Substitutions in a minibinder against a Bacillota histidine kinase/HSP90-like ATPase domain

The binder covers a mostly helical surface of its target, a histidine kinase/HSP90-like ATPase domain-containing protein from Bacillota. Nonpolar side chains lie there among acidic and basic ones, with a short loop at one edge. All structures and binding outcomes here are computed predictions, and none comes from an assay.

Target sequence: MDNIVLKIPKKSEYMSTVRLTSSAIVNMSSFNVDEIQDIKVIISEICTFFIKNIEKYTESLEITYEIHKDKVIVEVTDLNEGQLPAINELQNDMSIMIIESLADNYTFDSENKKIIFEKIKK

Starting binder, 70 residues: SREDVARMARQLLPAFRAGREAAEEWLERNGGAGNPVAVEAALEQVFEDFMAARNQVERELEELERRRRQ

A model of the two together, with the target as the first chain:
């Protein structure tokens, strides 16, 4: 299991950097192109969700990639002060619905400002 | 509504995958499939188109919700 950490400014202009870095990291595994693109969408939606829901952006977003033989686990943490809405308040949130549709599993930790997902290689 | 959001999200994702497949097919026909720069540019264009469509759908859903509350 390899572990890679990316810390980036919480700004929309860095989203292409996040996507390209995620692609490079996940391409080191044997995921197919569809799976890699799904992972990129999920990460992008999580970052969009944090930008929308935690108003402070003086601190970074932190993305941790855990590379396993047959899966990847990705953790995105907003290092700014604040708290995410409770999951039951997010029934109509488009980012959450997209994440839920594409990830094999996800965890929403409102108190620690953290969203974790896994994508299992098929 | 949650059902509207889920339906729109599910409609966007097949279009994204179809766009990716079309880009890969275009690269093969035009000799770009072995060029990492051309491949990455084409896939990023597909991603940008997806994000534009996704953002437009979200704006439309927010507008509908605002009208229903008034």
């Amino acid at each position: 299991m390899d572990n890679i950490v990316l810390k980036i400014p919480k700004k929309s202009e860095y989203m292409s950097t996040v996507r390209l870095t995620s692609s490079a990291i996940v391409n080191m595994s044997s995921f197919n192109v569809d799976e890699i693109q799904d992972i990129k969408v999920i990460i992008s939606e999580i970052c969009t969700f944090f930008i929308k829901n935690i108003e402070k952006y003086t601190e970074s977003l932190e993305i941790t990639y855990e590379i396993h033989k047959d899966k990847v686990i990705v953790e995105v943490t907003d290092l700014n002060e604040g708290q995410l809405p409770a999951i039951n308040e997010l029934q109509n949130d488009m980012s959450i619905m997209i994440i839920e549709s594409l990830a094999d599993n996800y965890t929403f930790d409102s108190e620690n400002k953290k969203i974790i997902f896994e994508k299992i290689k098929k | 509504s949650r059902e509207d959001v889920a339906r729109m999200a599910r409609q966007l994702l097949p279009a994204f995958r179809a766009g990716r497949e079309a880009a890969e097919e275009w690269l093969e026909r035009n000799g770009g499939a072995g060029n990492p720069v051309a491949v990455e540019a084409a896939l990023e264009q597909v991603f940008e188109d997806f994000m534009a469509a996704r953002n437009q759908v979200e704006r439309e859903l927010e507008e509908l919700e605002r009208r229903r509350r008034q």

Each variant is made from the current lead, initially the starting binder, and compared with it. Target residues are marked as such; all others belong to the binder.

1. What do S1Y, at the N-terminus, and R17A, in helix 1, do? Result: The modelled interaction gets weaker. Ser1 only grazes target Asn92, whereas Arg17 forms a salt bridge with target Asp38 that alanine cannot make. That loss may matter, but the variant cannot be placed reliably.

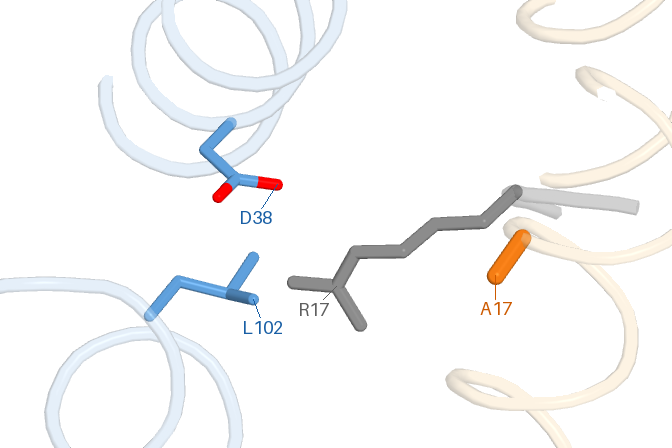
R17A near target Asp38 and Leu102, with the old side chain gray, the new one orange and target residues blue. The close-ups each come from a single predicted structure, whose polar contacts are dashed; a bond that most other predictions lack is treated as absent in the text.

2. How do R54N and V57W, both in helix 2, fare? Result: The modelled interaction gets much weaker. In the lead, Arg54 pairs with target Glu45, hydrogen-bonds to target Ser95 and, like Val57, rests on target Met94. Asparagine probably lacks the necessary reach and charge, and tryptophan may crowd the site, though the new pose is uncertain.

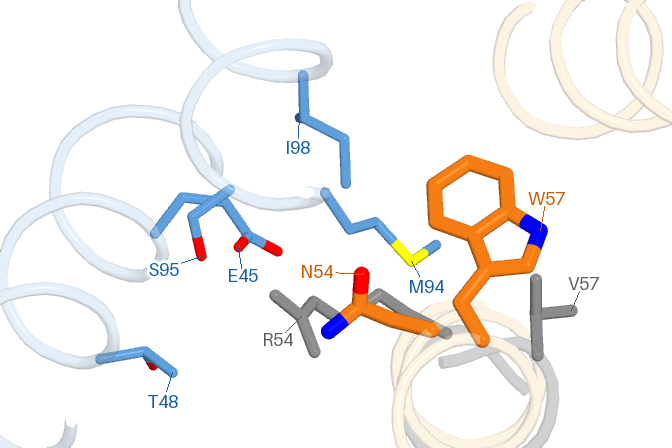
R54N and V57W laid onto the earlier pose, near target Glu45, Met94 and Ser95.

3. What follows from E44Q and R54A in helix 2? Result: A far weaker modelled interaction. Glu44 normally forms salt bridges with target Arg19 and Lys40, so this pair removes charges from two separate sites. No dependable pose emerges, and either loss could be responsible.

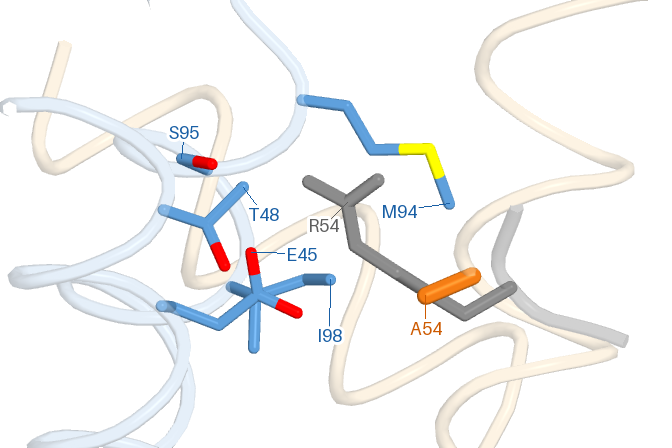
R54A laid onto the earlier pose, near target Glu45, Met94 and Ser95.

4. What about L12H and F16Y in helix 1? Result: The modelled interaction weakens. Leu12 brushes target Met94, and Phe16 lies against target Gln37 and Val41. Both replacements add polarity near nonpolar side chains, a plausible cost, although their contacts are unresolved.

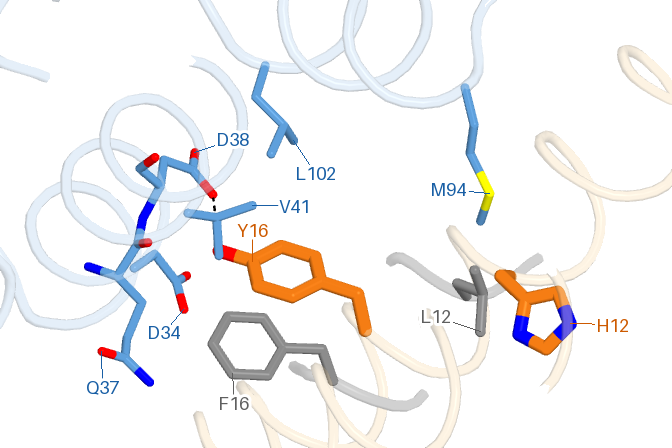
F16Y and L12H near target Gln37, Val41 and Met94.

5. What happens with F50I and R54I in helix 2? Result: The modelled interaction becomes much weaker. Isoleucine offers neither the ring that Phe50 lays on target Val41 nor the charge that Arg54 presents to target Glu45. Without a trustworthy pose, both explanations remain tentative.

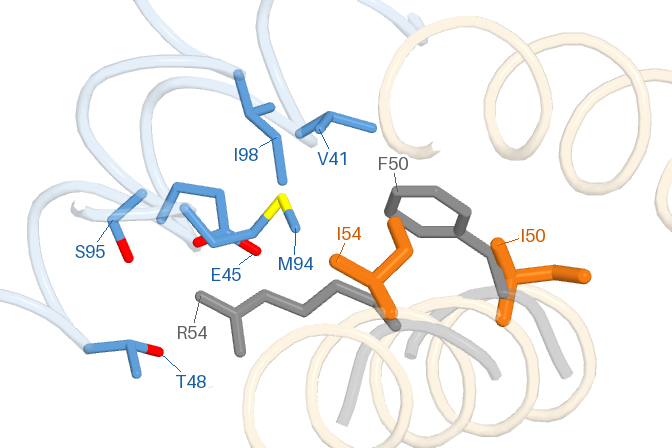
R54I and F50I near target Val41, Glu45 and Ile98.

6. How do V5Q and R17E in helix 1 compare with the lead? Result: The modelled interaction is weaker. Val5 nestles against target Asn92, Met94 and Met97, where a longer polar chain may fit poorly. Glu17 could also repel target Asp38, but the variant's placement is unclear.

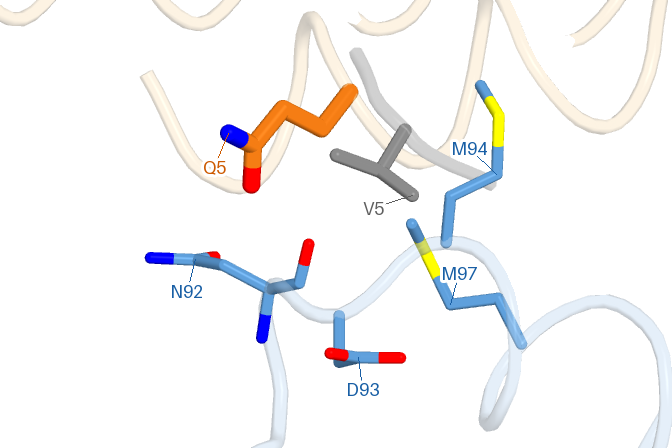
V5Q near target Asn92, Met94 and Met97.

7. What comes of V5T in helix 1 with F47V in helix 2? Result: The modelled interaction gets much stronger, and this variant becomes the current lead. Thr5, shaped like valine, keeps the same neighbours. Val47 still meets target Arg19, Lys40 and Val41, while Met51 takes over the contact with target Ser44 and Glu44 settles against target Arg19. Removing the ring may let helix 2 seat better, though neither substitution is tested alone.

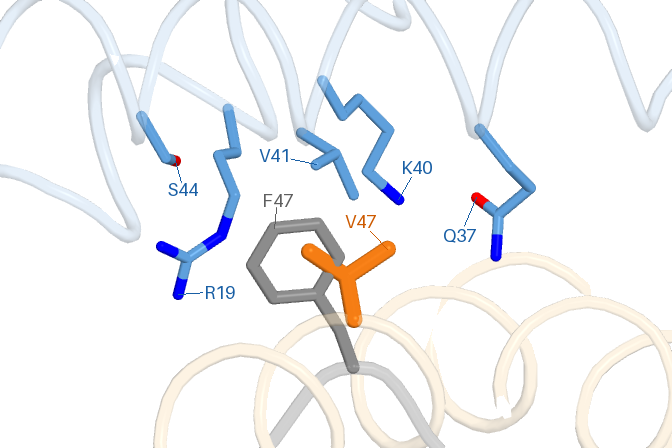
F47V near target Arg19, Lys40, Val41 and Ser44.

8. What is the effect of M8A in helix 1 and V57A in helix 2? Result: The modelled interaction strengthens, and both substitutions join the current lead. Position 8 only skims target Met94 before and after, while Ala57 gives up most of valine's contact with it. These contacts do not explain the gain.

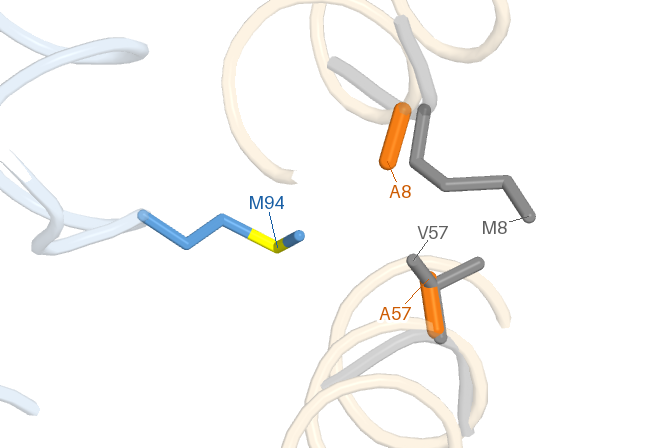
V57A and M8A beside target Met94.

9. How do R20H in helix 1 and F50R in helix 2 fare? Result: The modelled interaction weakens sharply. Arg20 touches target Val33 and pairs with target Asp34, a salt bridge that histidine is unlikely to keep. Phe50 covers target Val41 and Ile98, where burying arginine's charge would probably be costly. No reliable pose is available to check either idea.

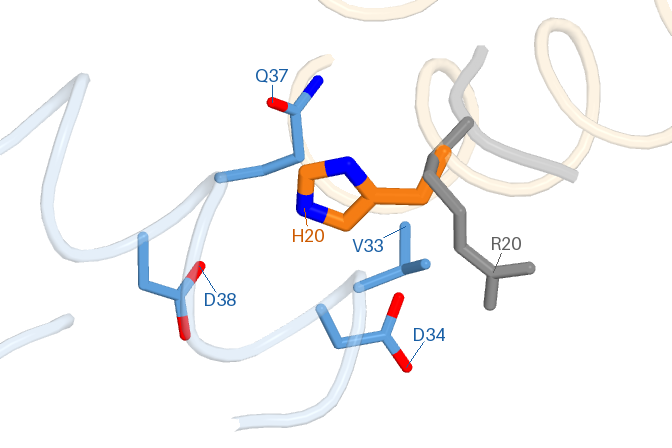
R20H near target Val33 and Asp34.

10. What do L43T and E58W in helix 2 do? Result: They make the modelled interaction much weaker. Thr43 stays against target Val33 and Gln37, adding contact with target Ile36 and a hydrogen bond to target Lys40, but loses the backbone hydrogen bond to target Gln37. Trp58 leans on target Lys52 without glutamate's salt bridge, and Arg17 loses its bridge too. The lost charge pairs may outweigh the additions.

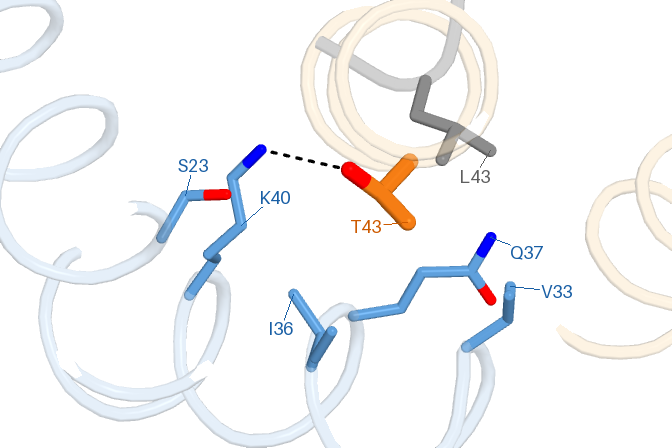
L43T near target Val33, Ile36, Gln37 and Lys40.

11. What about L13Q and F16H in helix 1? Result: The modelled interaction is far weaker. Leu13 sits against target Leu102, and Phe16 against target Gln37 and Val41, but their polar replacements hardly engage them. Leu12 and Arg17 also lose contacts, suggesting that nonpolar packing holds this helix in place.

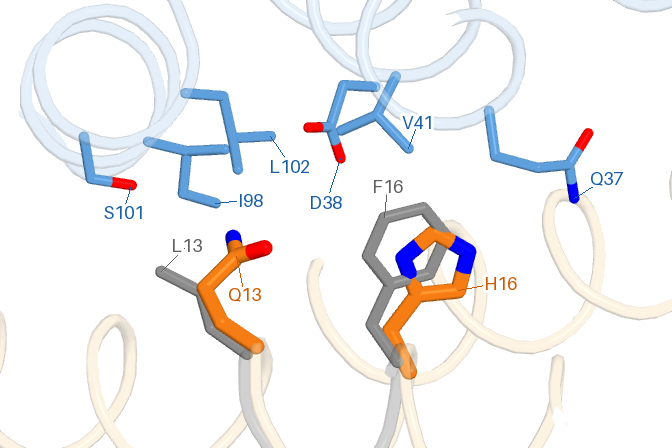
F16H and L13Q near target Gln37, Val41 and Leu102.

12. What happens when F16S in helix 1 accompanies R54K in helix 2? Result: The modelled interaction gets much weaker. Lys54 preserves arginine's contacts with target Glu45, Met94 and Ser95. Binder Ser16 hydrogen-bonds to target Gln37 but leaves target Val41, so the missing ring seems the likelier cause.

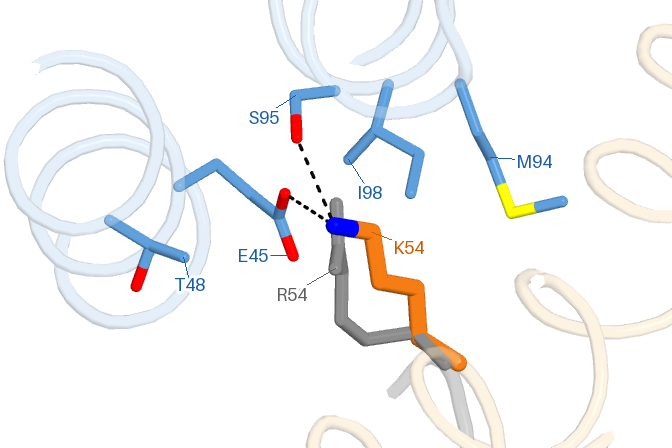
R54K near target Glu45, Met94, Ser95 and Ile98.

13. How do R2Y in helix 1 and E44D in helix 2 compare with the lead? Result: The modelled interaction is essentially unchanged, and neither substitution is kept. Tyr2 retains the backbone hydrogen bond to target Asn92 and reaches target Met97. Asp44 leaves target Leu20 but still bridges target Arg19 and Lys40, suggesting that charge matters more than length here.

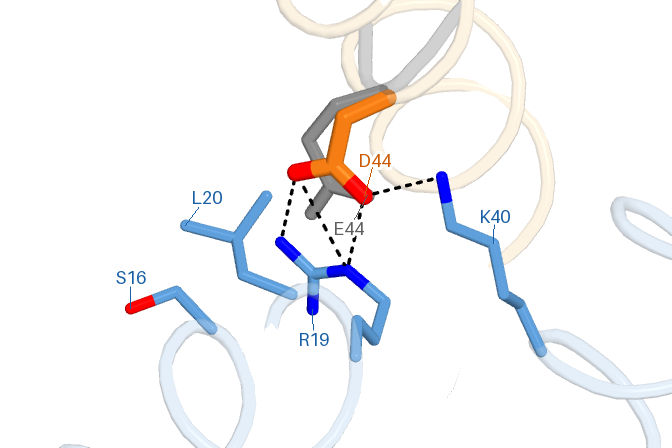
E44D near target Arg19, Leu20 and Lys40.

14. What follows from E44Q and E48D in helix 2? Result: A much weaker modelled interaction. Asp48 keeps its position's salt bridge to target Arg19, but Gln44 trades its bridges for a hydrogen bond to target Lys40. The missing charge probably hurts, as may the approach of Glu24 to the like-charged target Asp34.

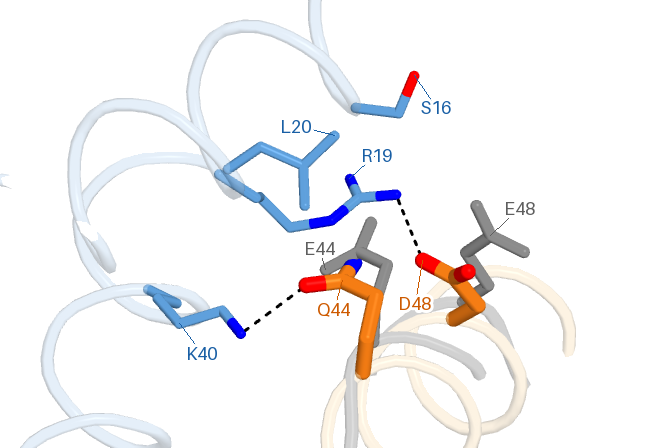
E44Q and E48D near target Arg19, Leu20 and Lys40.

15. What comes of R17H in helix 1 with E44Y in helix 2? Result: The modelled interaction weakens greatly. His17 makes no salt bridge to target Asp38, and Tyr44 touches target Leu20 without pairing with target Arg19 or Lys40. Packing apparently cannot replace these charge pairs.

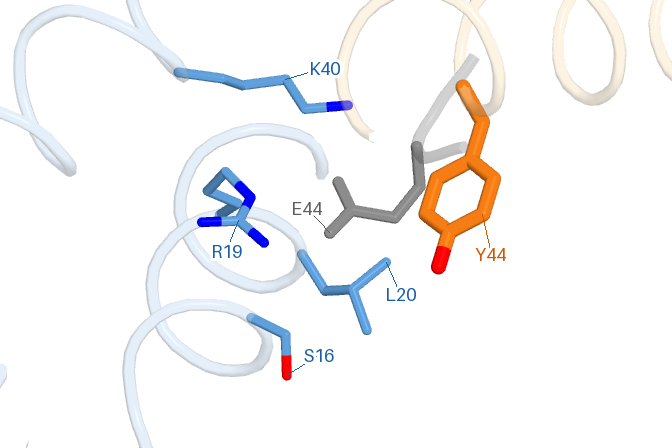
E44Y near target Arg19, Leu20 and Lys40.

16. How do F16T in helix 1 and E48Y in helix 2 fare? Result: The modelled interaction becomes far weaker. Thr16 loses target Val41 and scarcely reaches target Gln37, while Tyr48 forfeits a salt bridge to target Arg19. Either loss could contribute.

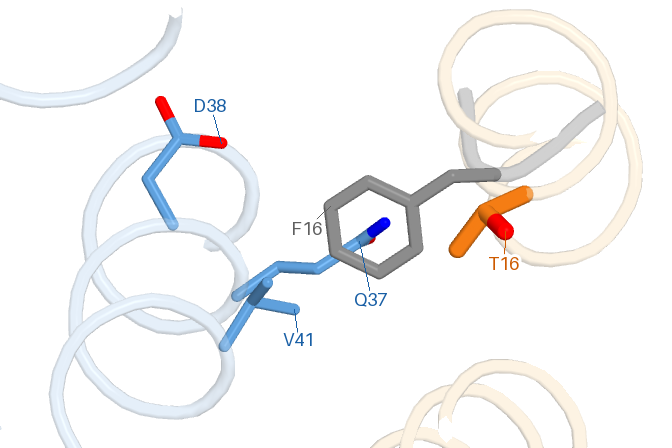
F16T near target Gln37, Asp38 and Val41.

17. What do S1N, at the N-terminus, and E40D, in helix 2, do? Result: The modelled interaction gets weaker. Position 1 remains marginal. Glu40 contacts target Leu20, hydrogen-bonds to target Ser23 and pairs with target Lys40, whereas Asp40 merely grazes the serine. Aspartate seems too short here, and Arg17 also loses its salt bridge.

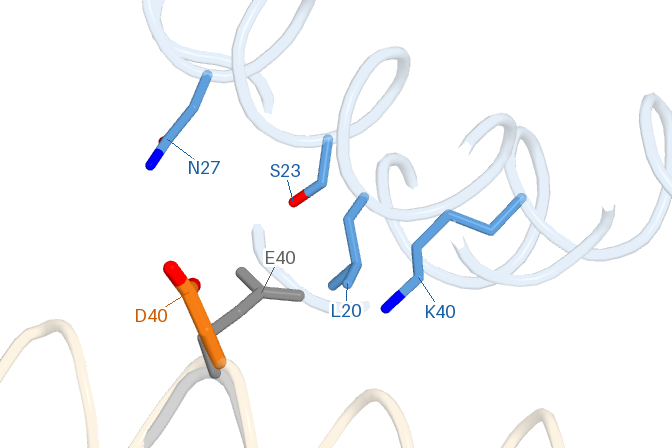
E40D near target Leu20, Ser23 and Lys40.

18. What is the effect of A6L and A9V in helix 1? Result: The modelled interaction gets stronger, making this the current lead. Leu6 keeps alanine's contact with target Met97. Val9 presses against target Met97 and Ile98, where Ala9 only brushes the latter, and Glu58 gains contact with target Met94. Fuller coverage of this nonpolar patch plausibly explains the gain.

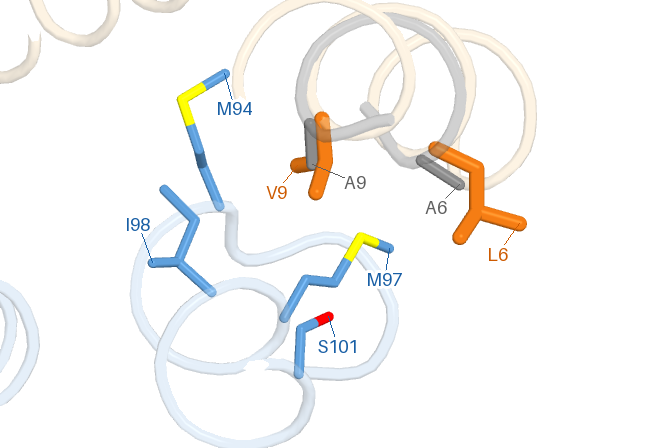
A9V and A6L near target Met94, Met97 and Ile98.

19. What happens with E44R and E48D in helix 2? Result: The modelled interaction is much weaker. The salt bridges from position 44 vanish, neither new residue holds a lasting target contact, and the binder shifts. Repulsion between Arg44 and target Arg19 and Lys40 is a likely cause.

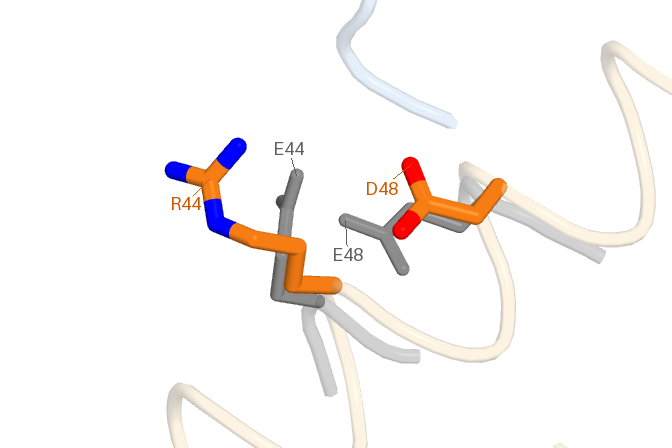
E44R and E48D with the old binder laid onto the new pose, and no target residue near enough to draw.

The best design overall is variant 18, which carries V5T, A6L, M8A, A9V, F47V and V57A. Its modelled interaction is much stronger than the starting binder's, and its interface is predicted with confidence.

Final sequence: SREDTLRAVRQLLPAFRAGREAAEEWLERNGGAGNPVAVEAALEQVVEDFMAARNQAERELEELERRRRQ

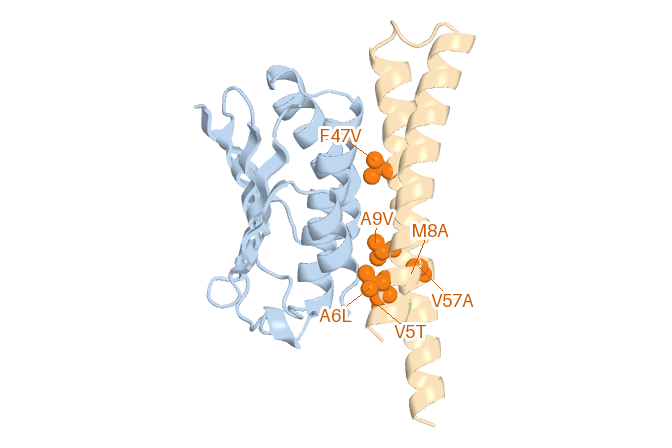
The final complex, with the target pale blue, the binder pale orange and side chains that differ from the start as orange spheres.

Along helix 1, the predictions favor a largely nonpolar face: Thr5, Leu6, Val9, Leu12 and Leu13 over target Met94, Met97, Ile98 and Leu102. Around target Val41, they favor phenylalanine at binder positions 16 and 50, with the smaller valine at 47. Because substitutions come in pairs, these individual preferences are inferences.

They also favor complementary charges: an acid at binder position 44 for target Arg19 and Lys40, glutamate's reach at 40, and a long basic side chain at 54 for target Glu45. Arg20 pairs with target Asp34, and Glu58 and Glu62 with target Lys52. The changes to avoid, on these predictions, are removing or reversing the charges at 20, 44, 54 and 58, shortening Glu40, and putting small or polar side chains at 13, 16 or 50.